Q: How does a nanobody grip a mostly helical surface where leucines lie among charged and polar side chains? It has to cover the greasy patches while compensating any polar group it takes out of water. The target is a toxin-antitoxin antitoxin component from Marinoscillum.

Target sequence: MDDVIQAKVATIEKCLKRIQEEASHDWKNNFTHQDALLLNLERACQAAIDCALHIVRKKHLGLPKITREAFDLLNNAGIIDSPISENMKKMVGFRNLAVHDYATLNLDILEAILTRKLTVFSSFCKTVINLSL

Starting nanobody: QVQLQESGGGLVQPGGSLRLSCIASGRTSSIDSMGWFRQVPGKERTFVSGIYLYFGFTYYVNSVKGRFTISRDRAKNTVYLQMNSLKPEDTAVYYCAAYFLSTDTDYWGQGTQVTVSS

Computed backbone of the complex, before any changes:
């Protein structure tokens, strides 16, 4: 088992646990909980990006021009499937938007992510944790 | 293909409790999350609570936080919703859902009626 993959998976799992804790509160009416949700979502995204880039490098799959292209390279190599690749890229896109314009953050979109879309992180982790490098 | 079978609905007085069950059968190993929605006649189904099956992450809408608890039994492919301190506004048909990331789709059960009335 690759040490970098293991560390990034552990980071993602830690972030998901913190997201669960913060989401258990009335977070829609509390900027501190909102900030913690967004911070941990950002950290989970970055850990997934770092994990993907590590695999791309170790398997010589190419040179992504921007960070989320690492998921395309993994998908093209058959390491992750298209739903994982597309949903990871969407999650990174949401993170980038939230970081740049916090005042326009749509809380309904964040709630939809919390209720349905966090599964992309679990699917990514499940796929990469068993990968031989 | 997945089939979902809900049970545990019924009539209960305000302040009472019910436990809903949802048994999944078929291609259950690919389910990413399971949860409960509810629907009042003339309105859209609304999310109540969910659980991500790999990590065990749970989520509740504000109106049920502290009163409802979602849980799972991995061996039985079953998800439960323990509903405590029930209120008349909890009256609805409760639907179990199984979400698949691969198709971005839900499979639904038939629904079970929960009625909270004096």
């Amino acid at each position: 088992m690759d040490d970098v993959i293991q560390a990034k998976v552990a980071t993602i799992e830690k972030c998901l646990k913190r997201i669960q804790e913060e989401a258990s509160h009335d977070w829609k009416n509390n900027f501190t909980h909102q900030d913690a949700l967004l911070l941990n979502l950002e950290r989970a995204c970055q850990a997934a990006i770092d994990c993907a880039l590590h695999i791309v490098r170790k398997k010589h799959l190419g040179l992504p021009k921007i960070t989320r292209e690492a998921f395309d390279l993994l998908n093209n190599a058959g390491i992750i499937d298209s739903p994982i690749s597309e949903n990871m890229k969407k999650m990174v896109g949401f993170r980038n938007l939230a970081v740049h314009d916090y005042a326009t953050l749509n809380l309904d979109i964040l709630e939809a992510i919390l209720t349905r879309k966090l599964t992309v992180f679990s699917s990514f982790c499940k796929t990469v944790i068993n990968l031989s490098l | 293909q997945v089939q979902l079978q809900e049970s545990g609905g019924g009539l209960v007085q305000p302040g009472g409790s019910l436990r809903l069950s949802c048994i999944a059968s078929g291609r259950t190993s690919s389910i990413d999350s399971m949860g409960w929605f509810r629907q009042v006649p003339g309105k859209e189904r609304t999310f109540v609570s969910g659980i991500y099956l790999y990590f065990g992450f749970t989520y509740y809408v504000n109106s049920v936080k502290g009163r409802f608890t979602i849980s799972r039994d991995r061996a039985k492919n079953t998800v439960y919703l323990q509903m405590n301190s029930l209120k008349p506004e909890d009256t609805a048909v409760y639907y179990c859902a199984a979400y698949f990331l691969s198709t971005d789709t839900d499979y639904w059960g038939q629904g079970t009626q929960v009625t909270v009335s004096s």

A: Every structure and effect on binding here comes from a computer model's assessment of the interface, not from measurement. Numbering runs sequentially along each chain rather than by an antibody scheme. Each trial is compared with the baseline, the best design so far.

Q: Binder Y59, in CDR2, rests against target A23, E111, L114 and T115 and hydrogen-bonds to W27 and E111. What does Y59M do?

A: It is predicted to diminish binding greatly. Methionine keeps only A23 and L114, and binder T58 loses its hydrogen bond to target Q20. A flexible thioether probably cannot replace both ring and hydroxyl.

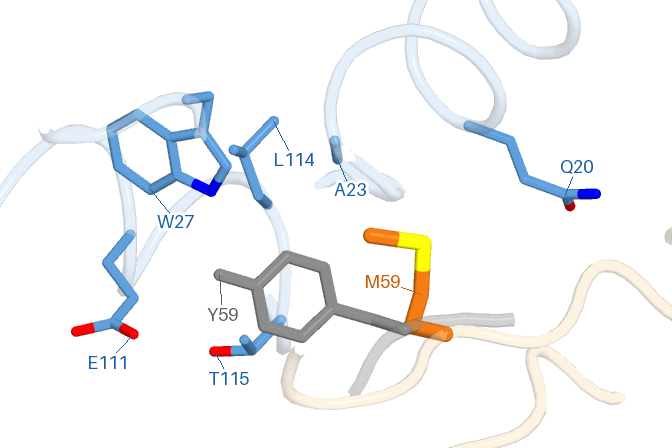
Y59M, with the old side chain gray, the new one orange, and target residues including W27, E111 and L114 blue. In every panel, a dashed line is a polar contact in that particular model; the text goes by what most predictions agree on, which may be fewer bonds.

Q: Does Y59H, offering the same neighbours a polar ring, behave differently?

A: It too comes out far behind in the prediction. No reliable binding arrangement emerges, so there are no contacts to interpret.

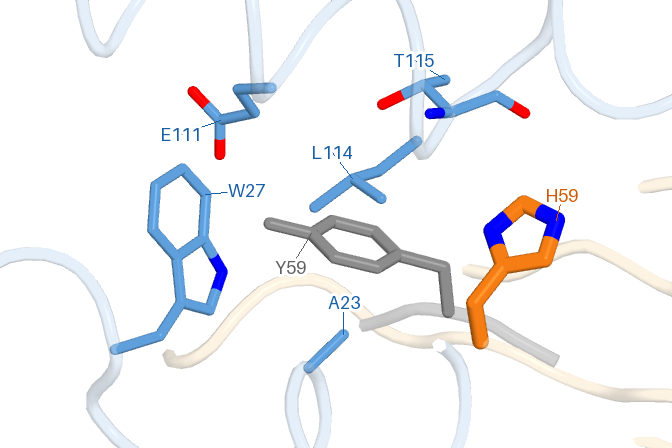
Y59H beside target A23, W27 and E111.

Q: Binder Y52, in CDR2, lies against target L114, T115, R116, L118 and T119 and hydrogen-bonds to the backbone from I113 to L118. What about Y52F?

A: The substitution is predicted to be neutral and is not kept. Phenylalanine retains the packing without the hydrogen bonds, which suggests that they roughly repay the cost of taking the hydroxyl out of water.

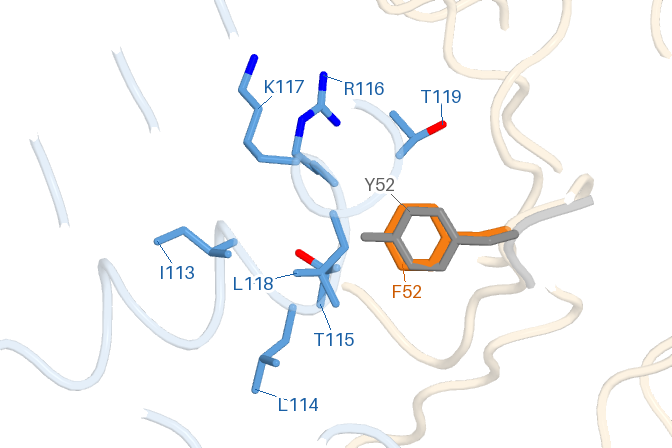
Y52F along target I113 through T119.

Q: And S29A, at a CDR1 position with no steady target contact?

A: Predicted binding is essentially unchanged, so serine stays. Alanine finds no lasting partner either, as fits a position outside the interface.

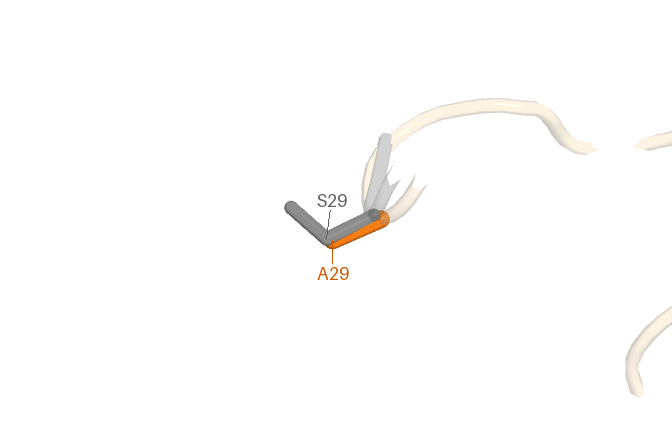
S29A, with no target residue close enough to draw.

Q: Binder F57, in CDR2, touches target I19, Q20 and L118. How does F57M fare?

A: It is predicted to boost binding and joins the baseline. Methionine keeps Q20 and L118 but leaves I19. Binder F55, T58 and K65 also lose contacts with target S122, Q20 and S24, respectively. A flexible hydrophobic chain may settle more easily here, though the contacts alone do not explain the gain.

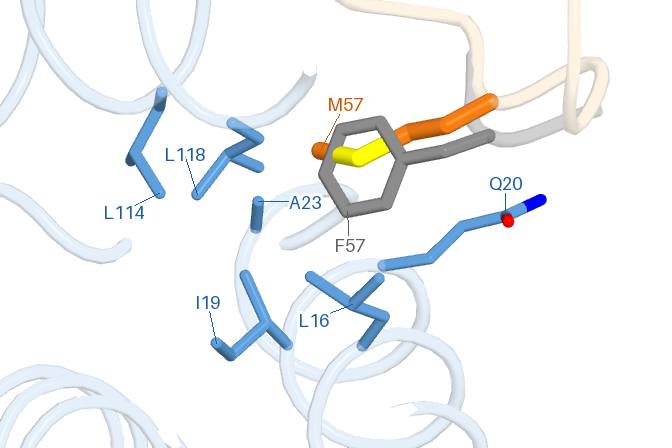
F57M among target I19, Q20 and L118.

Q: With M57 in place, binder Y59 nestles against target A23, W27, E111, L114 and T115, still hydrogen-bonded to W27 and E111. What happens with Y59E?

A: The predicted effect is strongly negative, and the nanobody's placement becomes uncertain. Losing the ring may be enough to explain this, and a carboxylate near target E111 could add repulsion.

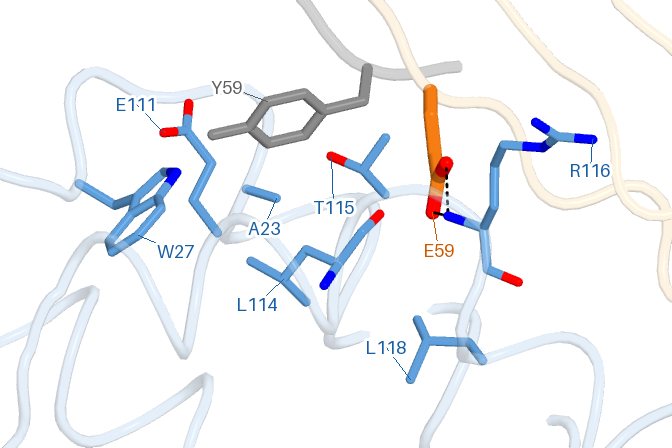
Y59E near target W27, E111 and R116.

Q: What if Y59W puts a larger aromatic group among those same residues?

A: That is predicted to destabilize the complex severely. With no dependable structure, the reason is a guess: the indole may be too bulky, and it cannot place a hydrogen-bonding group as tyrosine does.

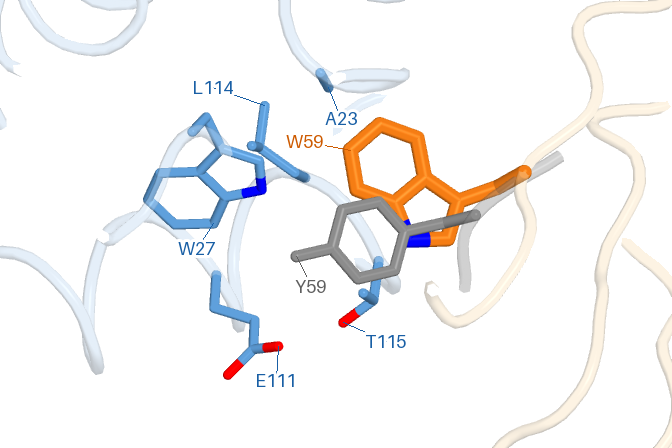
Y59W with target W27, E111 and L114.

Q: In CDR3, binder Y99 leans on target R116 and hydrogen-bonds to K117. What is the effect of Y99F?

A: It is predicted to be highly deleterious. The ring still meets R116, but the bond to K117 is gone. Elsewhere, binder D32 trades target T119 for S123 and K126, and binder Y52 loses packing against target L114 and T115. The hydroxyl may help hold the wider interface in position.

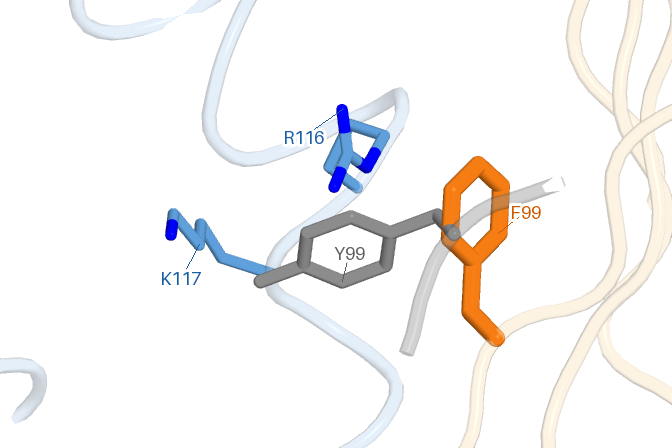
Y99F beside target R116 and K117.

Q: Binder F55, in CDR2, covers target L16 and L118 in this baseline. What does F55K do?

A: It comes out behind in the prediction. Lysine forms a salt bridge with target E13 but gives up both leucines. An ion pair competing with water is probably worth less here than the hydrophobic contact.

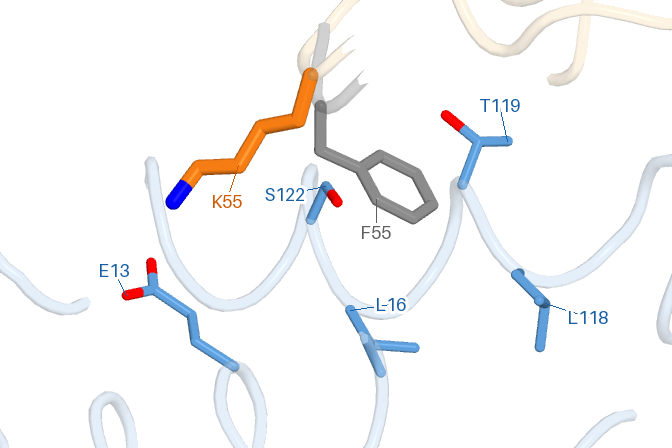
F55K near target E13, L16 and L118.

Q: L101A shortens a CDR3 side chain that contacts target N87, T119 and V120. Does that matter?

A: The prediction is about level, and leucine is retained. Alanine only grazes N87 and T119, while binder F55 gains contacts with target E13 and S122, and binder T58 regains its bond to target Q20. Either the leucine contributes little or those gains offset its loss.

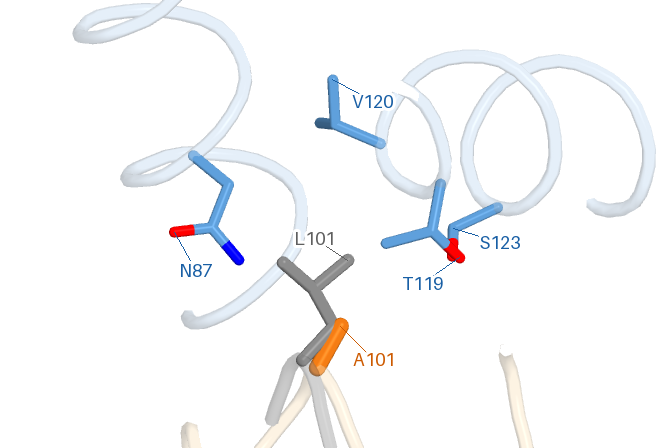
L101A facing target N87, T119 and V120.

Q: Binder D106, in CDR3, forms a salt bridge with target R116. How about D106N?

A: A large loss of binding is predicted. Asparagine holds no steady target contact, and binder Y52 loses packing against target L114 and T115. Since the amide is nearly the size of aspartate, the missing charge is the likely cause.

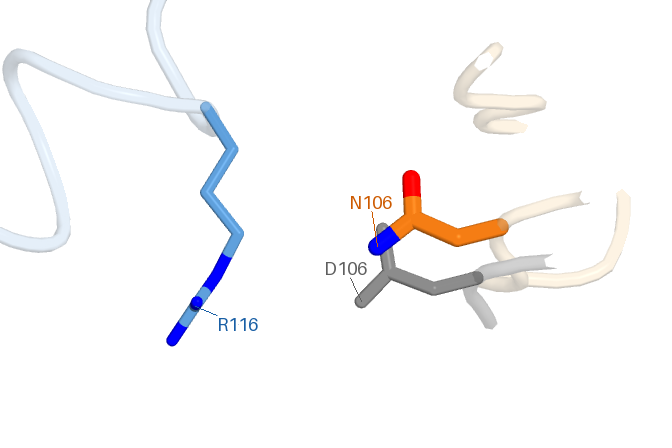
D106N next to target R116.

Q: Binder Y59 hydrogen-bonds to target W27 and the acidic E111. What does a positive charge, Y59K, do there?

A: It is predicted to diminish binding sharply, and no trustworthy arrangement is found. Any attraction to E111 apparently fails to replace the tyrosine's fit.

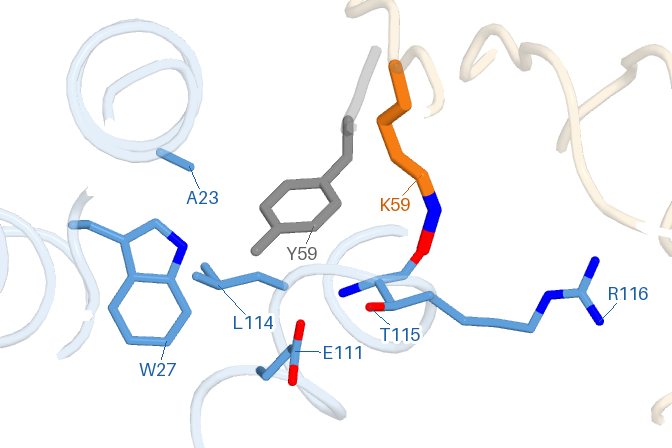
Y59K among target W27, E111 and T115.

Q: And Y59S, which offers those two partners a hydroxyl without the ring?

A: Serine comes out far behind in the prediction, with the binding geometry unresolved. It is probably too short to fill the space or reach where the tyrosine hydroxyl sits.

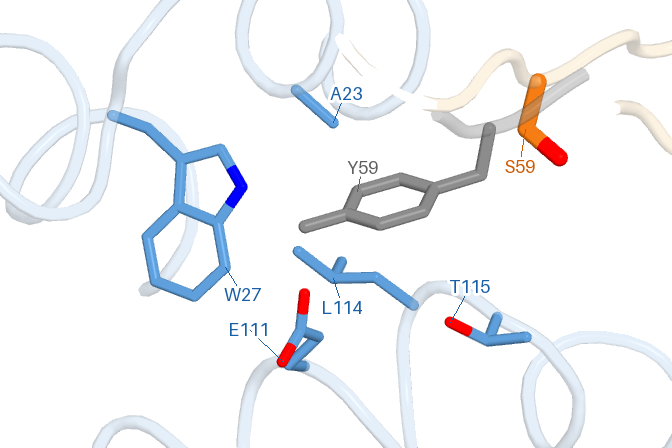
Y59S with target A23, W27 and E111.

Q: Binder Y52 still lies along target L114, T115, R116, L118 and T119, bonding to the nearby backbone. What does Y52E bring?

A: It is predicted to stabilize the complex and is carried forward with M57. Glutamate touches target T119 and S122 and hydrogen-bonds to S122, and the nanobody shifts. Binder D32 moves its hydrogen bond from target T119 to S123, and binder F55 gains target E13 and S122. Binder M57 and Y59 let go of target L118 and A23, respectively. A carboxylate suits a serine hydroxyl, but the benefit may come from the whole rearrangement.

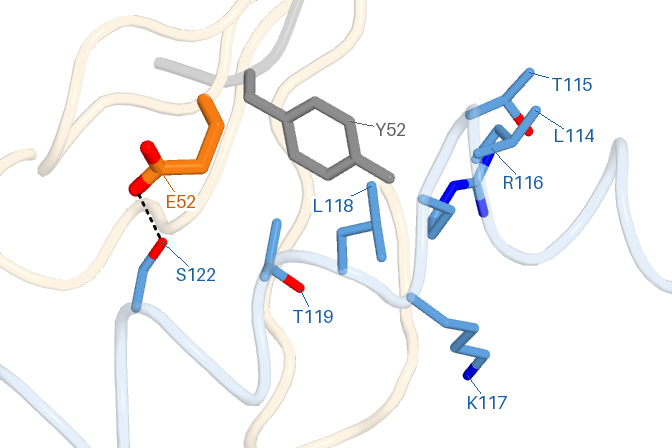
Y52E near target L118, T119 and S122.

Q: In this new baseline, binder D106 still pairs with target R116. How does D106Y turn out?

A: The predicted effect is strongly negative. Tyrosine only brushes R116, binder Y99 loses target R116 and K117, and binder E52 loses target T119. As with asparagine, removing the charge seems to loosen contacts beyond the salt bridge itself.

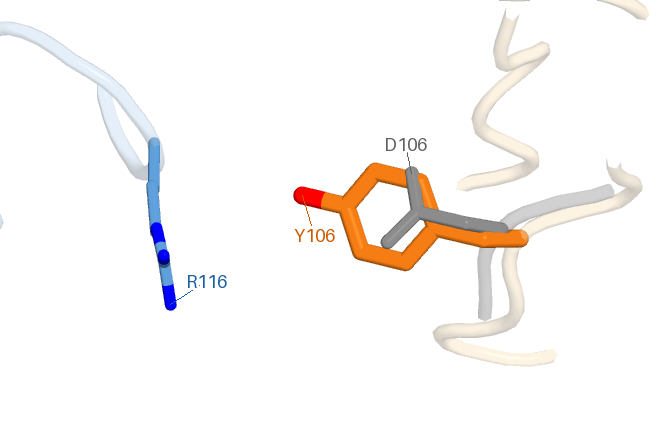
D106Y beside target R116.

Q: Since the shift, binder Y59 sits against target L114 and L118, without its earlier hydrogen bonds. What about Y59I?

A: It is predicted to be deleterious. Isoleucine contacts target T115 instead of the leucines, suggesting that a short, branched chain lacks the ring's reach.

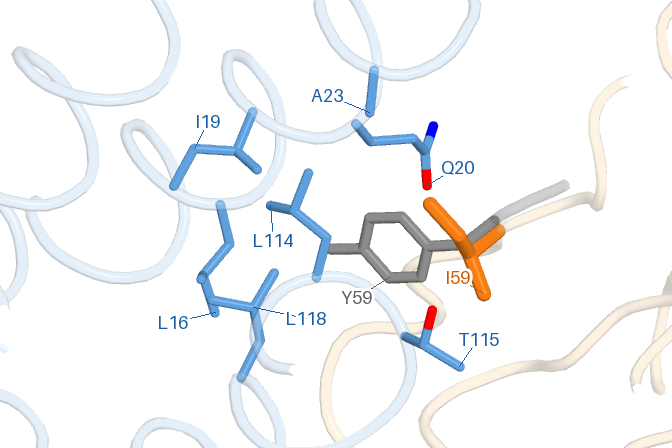
Y59I among target L114, T115 and L118.

Q: Binder S102, in CDR3, makes only glancing contact with target P83. What does S102V do?

A: Valine comes out behind in the prediction. It skims target D81 and P83, while binder Y99 loses its hydrogen bond to target K117. The branched side chain may disturb the loop without burying enough surface to compensate.

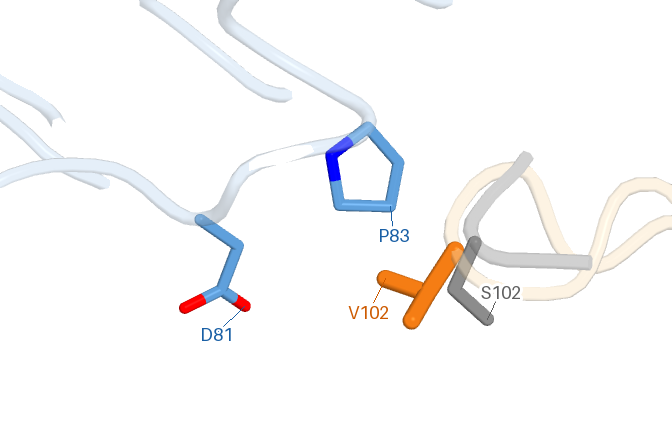
S102V near target D81 and P83.

Q: Which design is best overall?

A: The one carrying F57M and Y52E. It comes out ahead of the starting nanobody in the prediction, and its interface is modelled with confidence.

Final sequence: QVQLQESGGGLVQPGGSLRLSCIASGRTSSIDSMGWFRQVPGKERTFVSGIELYFGMTYYVNSVKGRFTISRDRAKNTVYLQMNSLKPEDTAVYYCAAYFLSTDTDYWGQGTQVTVSS

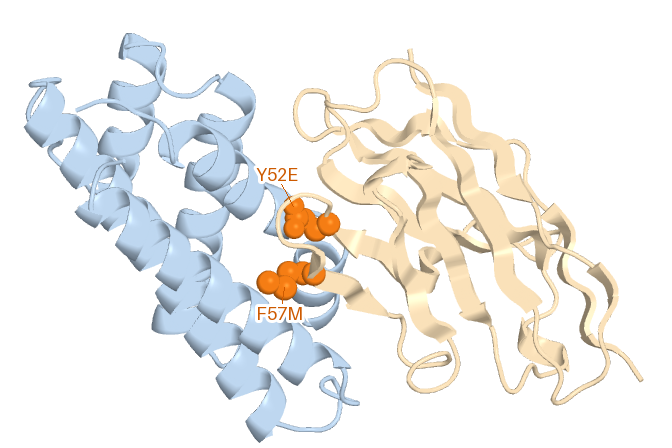
The final complex, with the target pale blue, the binder pale orange, and binder E52 and M57 as orange spheres.

Q: What does this target want from a binder?

A: In CDR3, the predictions favor acidic and hydrogen-bonding partners for the target's basic pair, R116 and K117. Binder D106 pairs with the arginine, and binder Y99 offers its ring to the arginine and its hydroxyl to the lysine. Binder D104 also pairs with that lysine, though no substitution tests it.

In CDR2, they favor hydrophobic cover for the helices: phenylalanine at 55 against target L16, methionine at 57 against target L16, K17 and Q20, and tyrosine at 59 against target L114 and L118. At binder position 52 they prefer glutamate, bonded to target S122, over the aromatic ring. Binder positions 29 and 101 tolerate alanine.

The predictions argue against replacing binder Y59, where every alternative tried falls behind. They also disfavor removing the charge at 106 or the hydroxyl at 99, and placing lysine at 55 or valine at 102.